Q: The target is autoinducer 2-degrading protein LsrG from Lacipirellulaceae: MIALSVKFDVAPEHVEAFRVAVLQHAKNSLGEEGCRRFDVCIDPEDAQRFFLYEMYDDKEALEVHRAADYFTKFGDTIENWVTDKDISLWKLASATAADAV

The starting antibody Fv, numbered sequentially along each chain, is: VH: DVQLQESGPSLVKPSQTLSLTCSVTGDSMTSGLWSWIRKFPGNRLEYMGYVSSKGSTSYNPSLKSRISITRDTSKNQYYLDLNSVTTEDTATYYCANLSKGYWGQGTLVTVSA VL: DIVLTQSPATLSVTPGNSVSLSCRASQSILDSLHWYQQKSHESPRLLIKFANELQSGIPSRFSGSGSGTDFTLSINSVETEDFGMYFCQQRFYGPPTFGGGTKLEIK

A: Every effect on binding described here, like every structure, comes from computation rather than experiment.

Q: Any binding penalty from H:S58N/L:F50Y, in the heavy and light chains respectively?

A: Yes, a predicted penalty. L:F50 in CDR-L2 lies against the target's helical K59, E60 and E63; tyrosine keeps the K59 packing and hydrogen-bonds to E63. H:N58 reaches the backbone of target A67, which serine only grazes. Elsewhere, two hydrogen bonds to target E33 and a contact with T72 disappear, perhaps outweighing the gains.

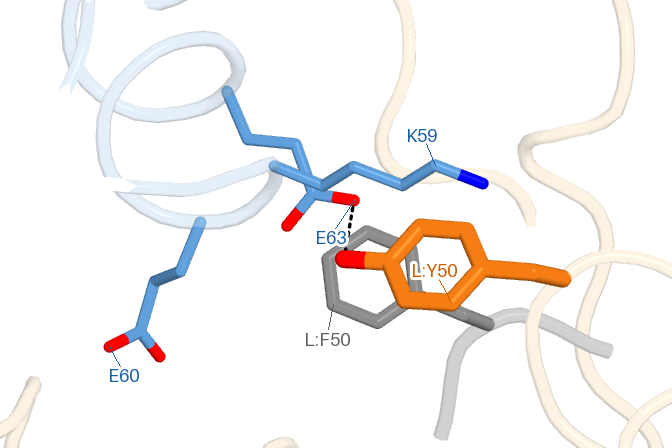
L:F50Y beside target K59, E60 and E63, with the old side chain gray, the new one orange and target residues blue. Dashes in these pictures mark polar contacts in a single prediction; the text follows the consensus of the predictions, so the two can differ.

Q: A basic question: what does H:S53N/L:D31L/L:F50I do to affinity?

A: It sharply reduces predicted affinity, leaving no reliable binding arrangement. In the parent, the best design so far, H:S53 hydrogen-bonds to target E33 and L:D31 forms a salt bridge with target K59. Leucine cannot replace that charge, and isoleucine lacks L:F50's flat ring, but the blame cannot be apportioned.

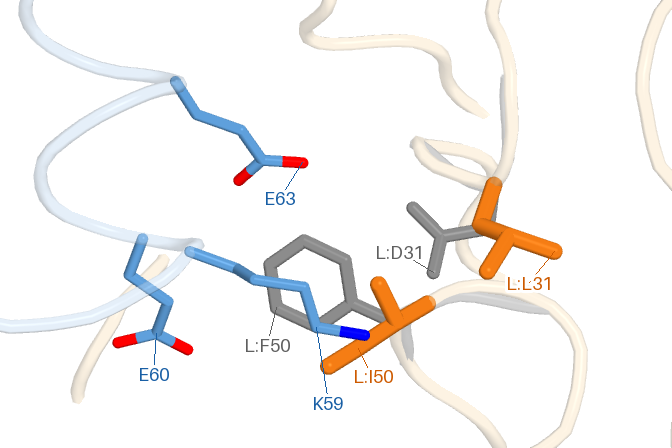
L:F50I and L:D31L overlaid on the parent's pose, near target K59, E60 and E63.

Q: With L:F50P, is binding tightened or loosened?

A: Greatly loosened, by the look of the prediction, with no dependable placement. Proline probably cannot cover target K59, E60 and E63 as the aromatic ring does, and it may distort the loop.

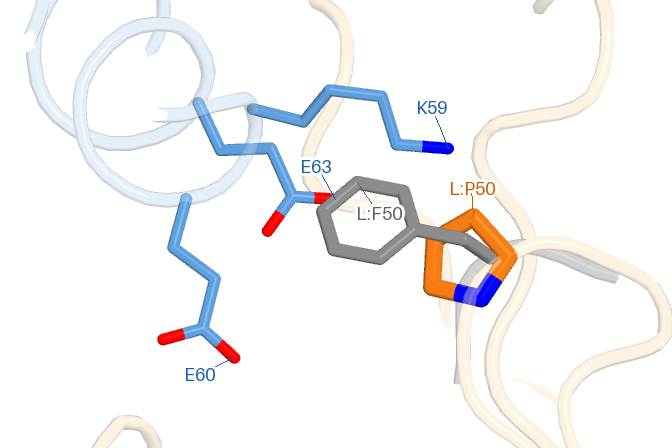
L:F50P overlaid on the parent's pose, near target K59, E60 and E63.

Q: Before I order H:S31E, does it hurt binding?

A: No, it's predicted to be essentially neutral, so the parent stays. Both side chains at this CDR-H1 position only brush target E33, presumably too lightly for the added negative charge to matter.

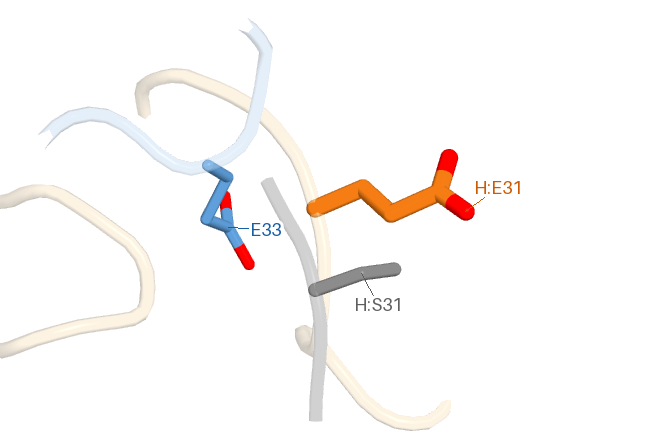
H:S31E near target E33.

Q: Explain what L:F92P does to binding.

A: It severely impairs predicted binding, and the complex becomes uncertain. L:F92 in CDR-L3 rests against target R66 and hydrogen-bonds to it through its own backbone. Proline removes the aromatic ring and constrains that backbone, plausibly spoiling both interactions.

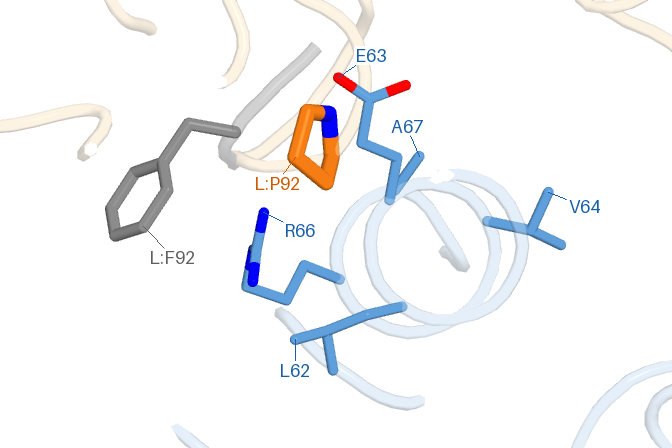
L:F92P overlaid on the parent's pose, near target E63, R66 and A67.

Q: Does H:T30D/H:G32M/L:S32E carry a binding penalty?

A: Yes, a large predicted one, with no trustworthy docking. H:T30 skims target E33, H:G32's backbone hydrogen-bonds to it, and L:S32 hydrogen-bonds to target E63. Two new acids near glutamates could be repelled, while methionine may crowd the space glycine occupies.

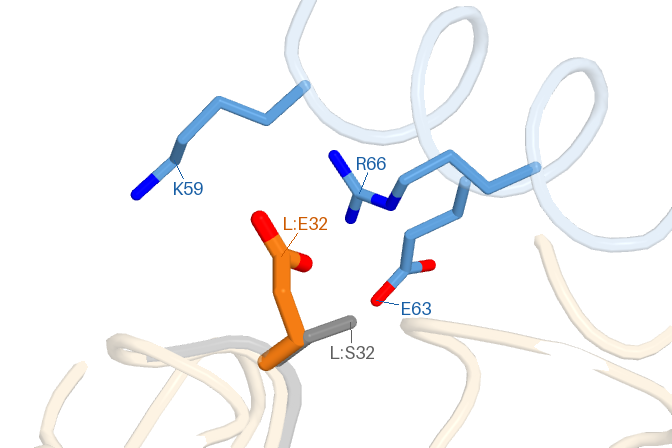
L:S32E overlaid on the parent's pose, near target K59, E63 and R66.

Q: What does L:K49Y/L:F50N do to affinity?

A: It reduces predicted affinity drastically, and no convincing complex emerges. The framework residue L:K49 forms a salt bridge with target E60. Tyrosine gives up that charge while asparagine removes the neighboring ring, so the helix probably loses two partners together.

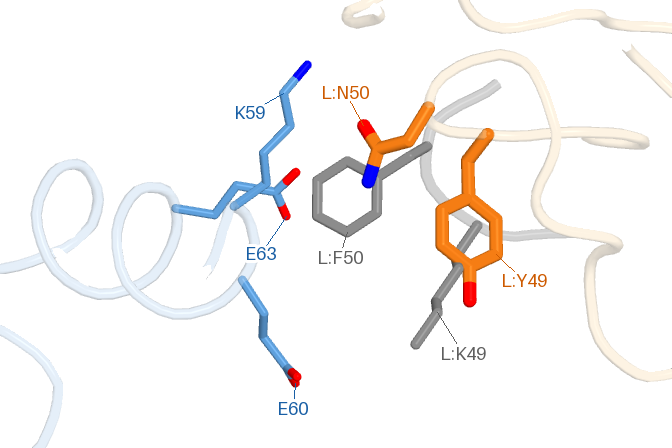
L:F50N and L:K49Y near target K59, E60 and E63.

Q: Is binding tighter or looser with H:S99T/L:R91G/L:Y93Q?

A: Seemingly neither, in the prediction, so the parent stands. Glycine forfeits L:R91's salt bridge and packing with target E63, glutamine loses L:Y93's contacts with target F71 and T72, and H:T99 remains peripheral. Meanwhile L:S32 gains a hydrogen bond to target R66 and L:K49 settles against E60, which may compensate.

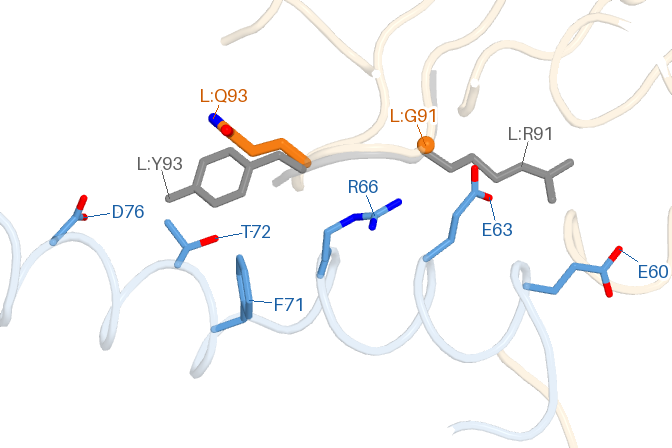
L:R91G and L:Y93Q near target E63, R66, F71 and T72.

Q: Before H:S99N/L:L30W goes on the order sheet, does it hurt binding?

A: No, it actually helps predicted binding, and this design becomes the parent. L:L30 in CDR-L1 has no lasting target contact, whereas tryptophan reaches R66 and the strand residues L4 and I87. Covering those hydrophobic side chains with a broad ring is the likeliest benefit, though it isn't tested alone. H:N99, like serine, only grazes target E60, and H:G32 loses its bond to E33.

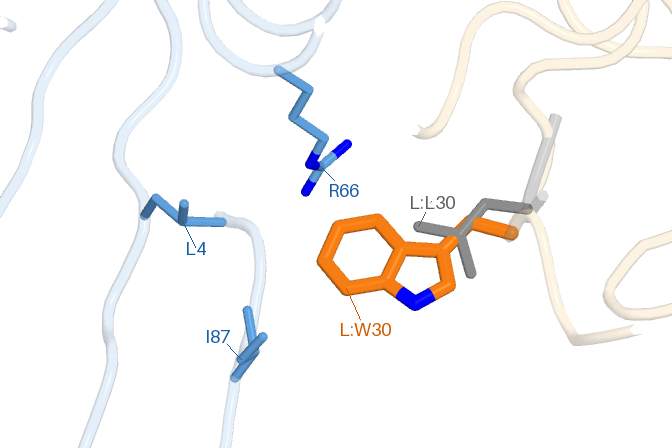
L:L30W beside target L4, R66 and I87.

Q: Explain how L:S32I/L:F50Y affects binding.

A: It badly impairs predicted binding, leaving the placement unresolved. Isoleucine cannot make L:S32's hydrogen bond to target E63, and it adds bulk there. L:F50Y also appears in an earlier, milder setback, so either substitution may contribute.

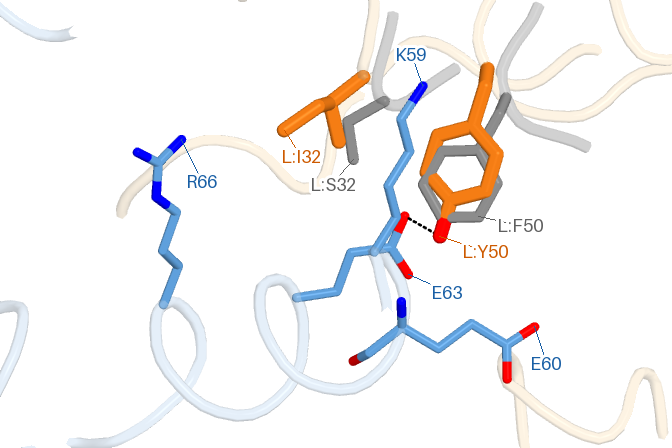
L:F50Y and L:S32I overlaid on the parent's pose, near target K59, E60, E63 and R66.

Q: Any binding penalty from L:W30F/L:R91N/L:P95S?

A: Yes, a heavy predicted penalty, with no credible arrangement. Phenylalanine offers less surface to target L4, R66 and I87, and asparagine lacks the charge to pair with E63. L:P95 makes no steady contact, though serine could alter its loop.

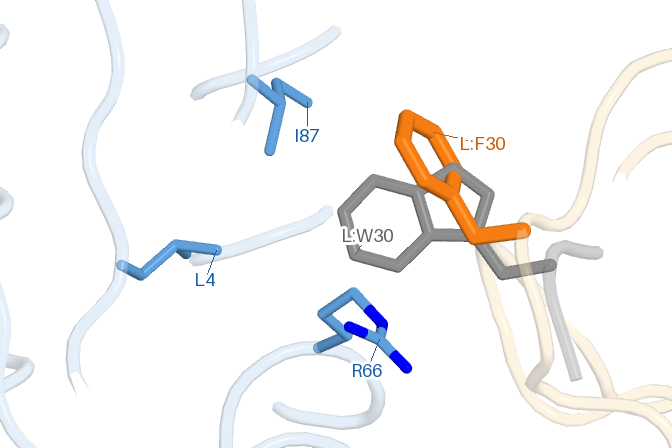
L:W30F overlaid on the parent's pose, near target L4, R66 and I87.

Q: What happens to affinity with L:R91Y/L:F92A/L:Y93S?

A: Predicted affinity falls steeply, and the docking is unreliable. These consecutive CDR-L3 residues meet the target at E63, R66 and F71/T72, respectively. Losing a charge and two rings from their positions probably strips too much from one loop.

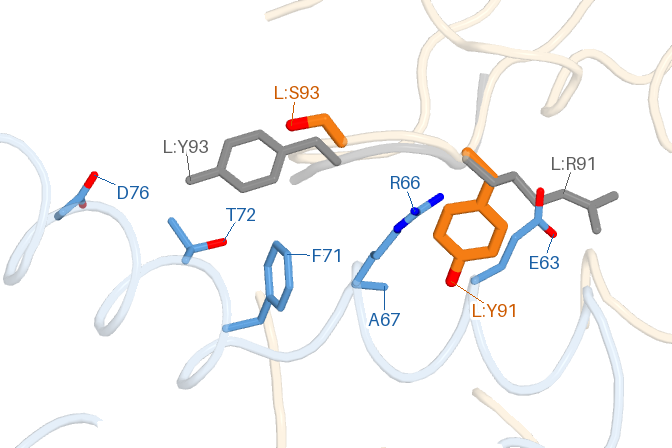
L:R91Y and L:Y93S overlaid on the parent's pose, near target E63, R66, F71 and T72.

Q: Does H:N99D/L:Y93H tighten or loosen binding?

A: It loosens it, judging by the prediction. Histidine keeps tyrosine's contact with target F71 but loses T72. Aspartate puts a negative charge in CDR-H3 near target E60, a possible repulsion despite only light contact. H:G32 regains its bond to E33, evidently not enough to compensate.

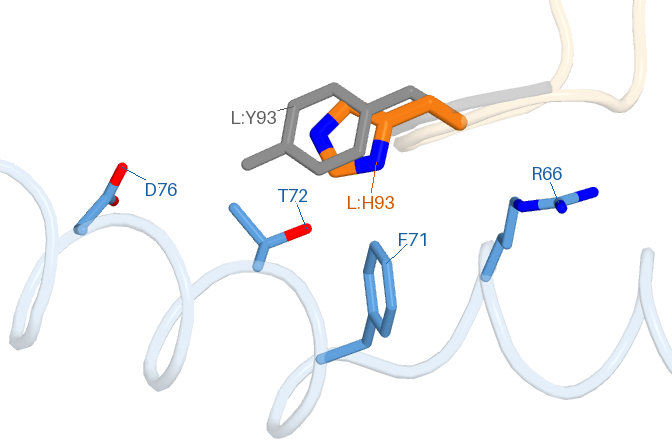
L:Y93H near target F71 and T72.

Q: Before I order L:Y93Q by itself, would binding suffer?

A: No, it's predicted to improve, making this the new parent. Tyrosine lies against target F71 and T72, while glutamine holds no steady contact, so the contacts don't explain the gain. It does raise the possibility that this substitution masks the cost of L:R91G in their earlier combination.

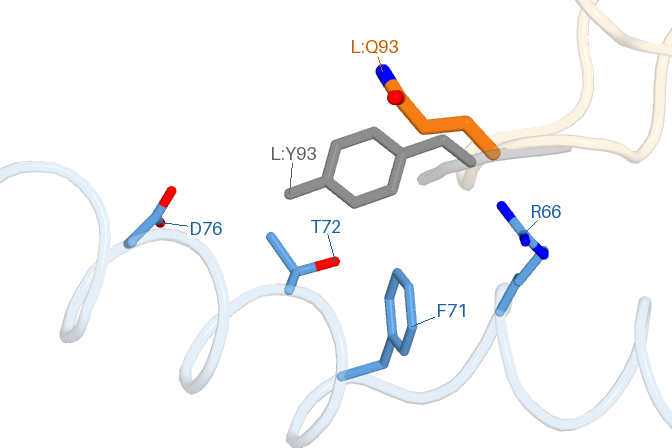
L:Y93Q near target F71 and T72.

Q: Explain the effect of H:S53H/L:D31E/L:R91F on binding.

A: It greatly impairs predicted binding, and no clear pose survives. Phenylalanine cannot reproduce L:R91's salt bridge with target E63. L:E31 keeps the charge suited to target K59 but has a longer reach, and histidine adds bulk where H:S53 now just brushes target E33. Any of these could matter.

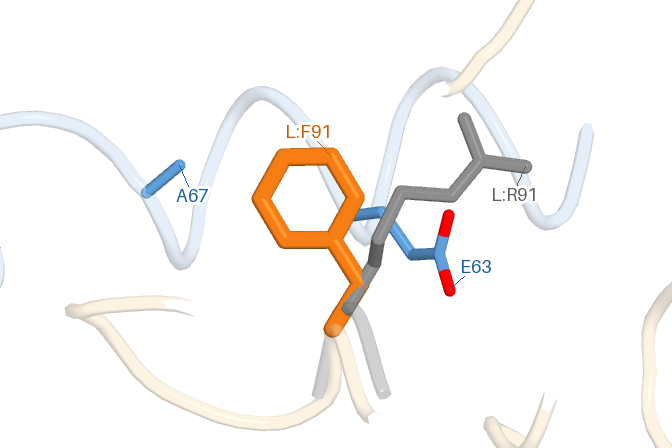
L:R91F overlaid on the parent's pose, near target E63 and A67.

Q: Is there a binding penalty for H:N99S/L:P95L/L:P96A?

A: None; it's a predicted bonus, and all three substitutions carry forward. The restored H:S99 packs against target E60, which asparagine only skims, and L:Q93 now meets target F71. Neither L:95 nor L:96 holds a target contact before or after. Replacing the prolines may let CDR-L3 settle differently, but no single substitution can be credited.

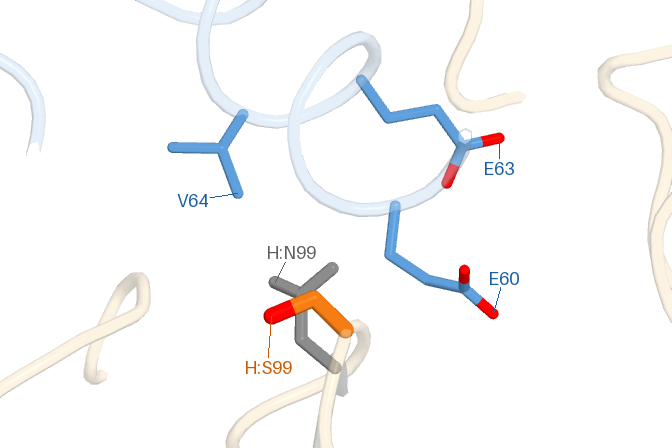
H:N99S near target E60, E63 and V64.

Q: What does H:S53A/L:R91K do to affinity?

A: It reduces predicted affinity, so the parent stays. Alanine loses the hydrogen bond H:S53 makes to target E33 in this parent. Lysine preserves both the packing and the salt bridge with target E63, making the missing hydroxyl the more visible suspect, although lysine may also fit less well.

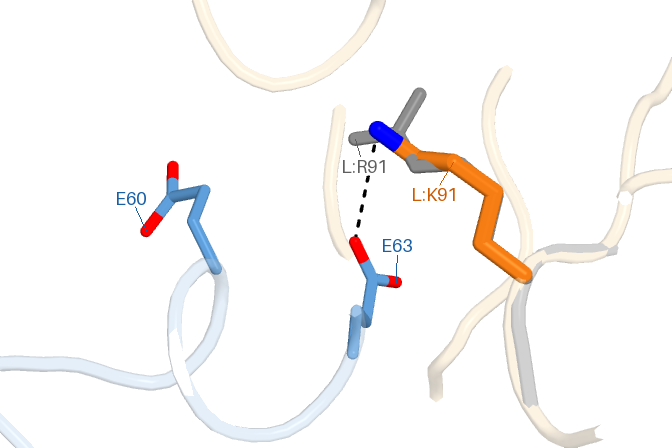
L:R91K near target E60 and E63.

Q: Which design is best overall?

A: The one carrying L:L30W/L:Y93Q/L:P95L/L:P96A, with H:S99 back as it began. It has a confidently modelled interface and far better predicted binding than the start: VH: DVQLQESGPSLVKPSQTLSLTCSVTGDSMTSGLWSWIRKFPGNRLEYMGYVSSKGSTSYNPSLKSRISITRDTSKNQYYLDLNSVTTEDTATYYCANLSKGYWGQGTLVTVSA VL: DIVLTQSPATLSVTPGNSVSLSCRASQSIWDSLHWYQQKSHESPRLLIKFANELQSGIPSRFSGSGSGTDFTLSINSVETEDFGMYFCQQRFQGLATFGGGTKLEIK

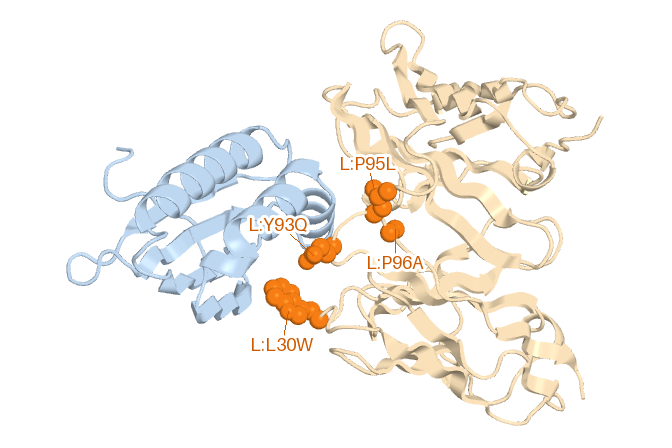
The final complex, with the target pale blue, the binder pale orange and side chains that differ from the start as orange spheres.

Q: What does this target want from a binder?

A: The predictions favor complementing the target's charged helix: acidic L:D31 for K59, basic L:K49 for E60, and L:R91 with the hydrogen-bonding L:S32 and L:H34 for E63. They also favor aromatic cover, with L:F50 across that helix, L:F92 on target R66 and L:W30 on target L4 and I87. Beside them, L:G94 bonds backbone to backbone with R66, and glutamine is preferred to tyrosine at L:93, near target F71.

In the favored heavy chain, small polar H:S53, H:S58 and H:S99 meet target E33, D69 and E60, respectively. H:L33 covers target V64, while H:Y50 and H:K54 bond to the target backbone at A67 and G31.

The clearest thing to avoid is proline at L:50 or L:92. Bulk at L:32, lost salt bridges and new acids facing target E60 or E63 also look risky, though that evidence comes only from combined substitutions.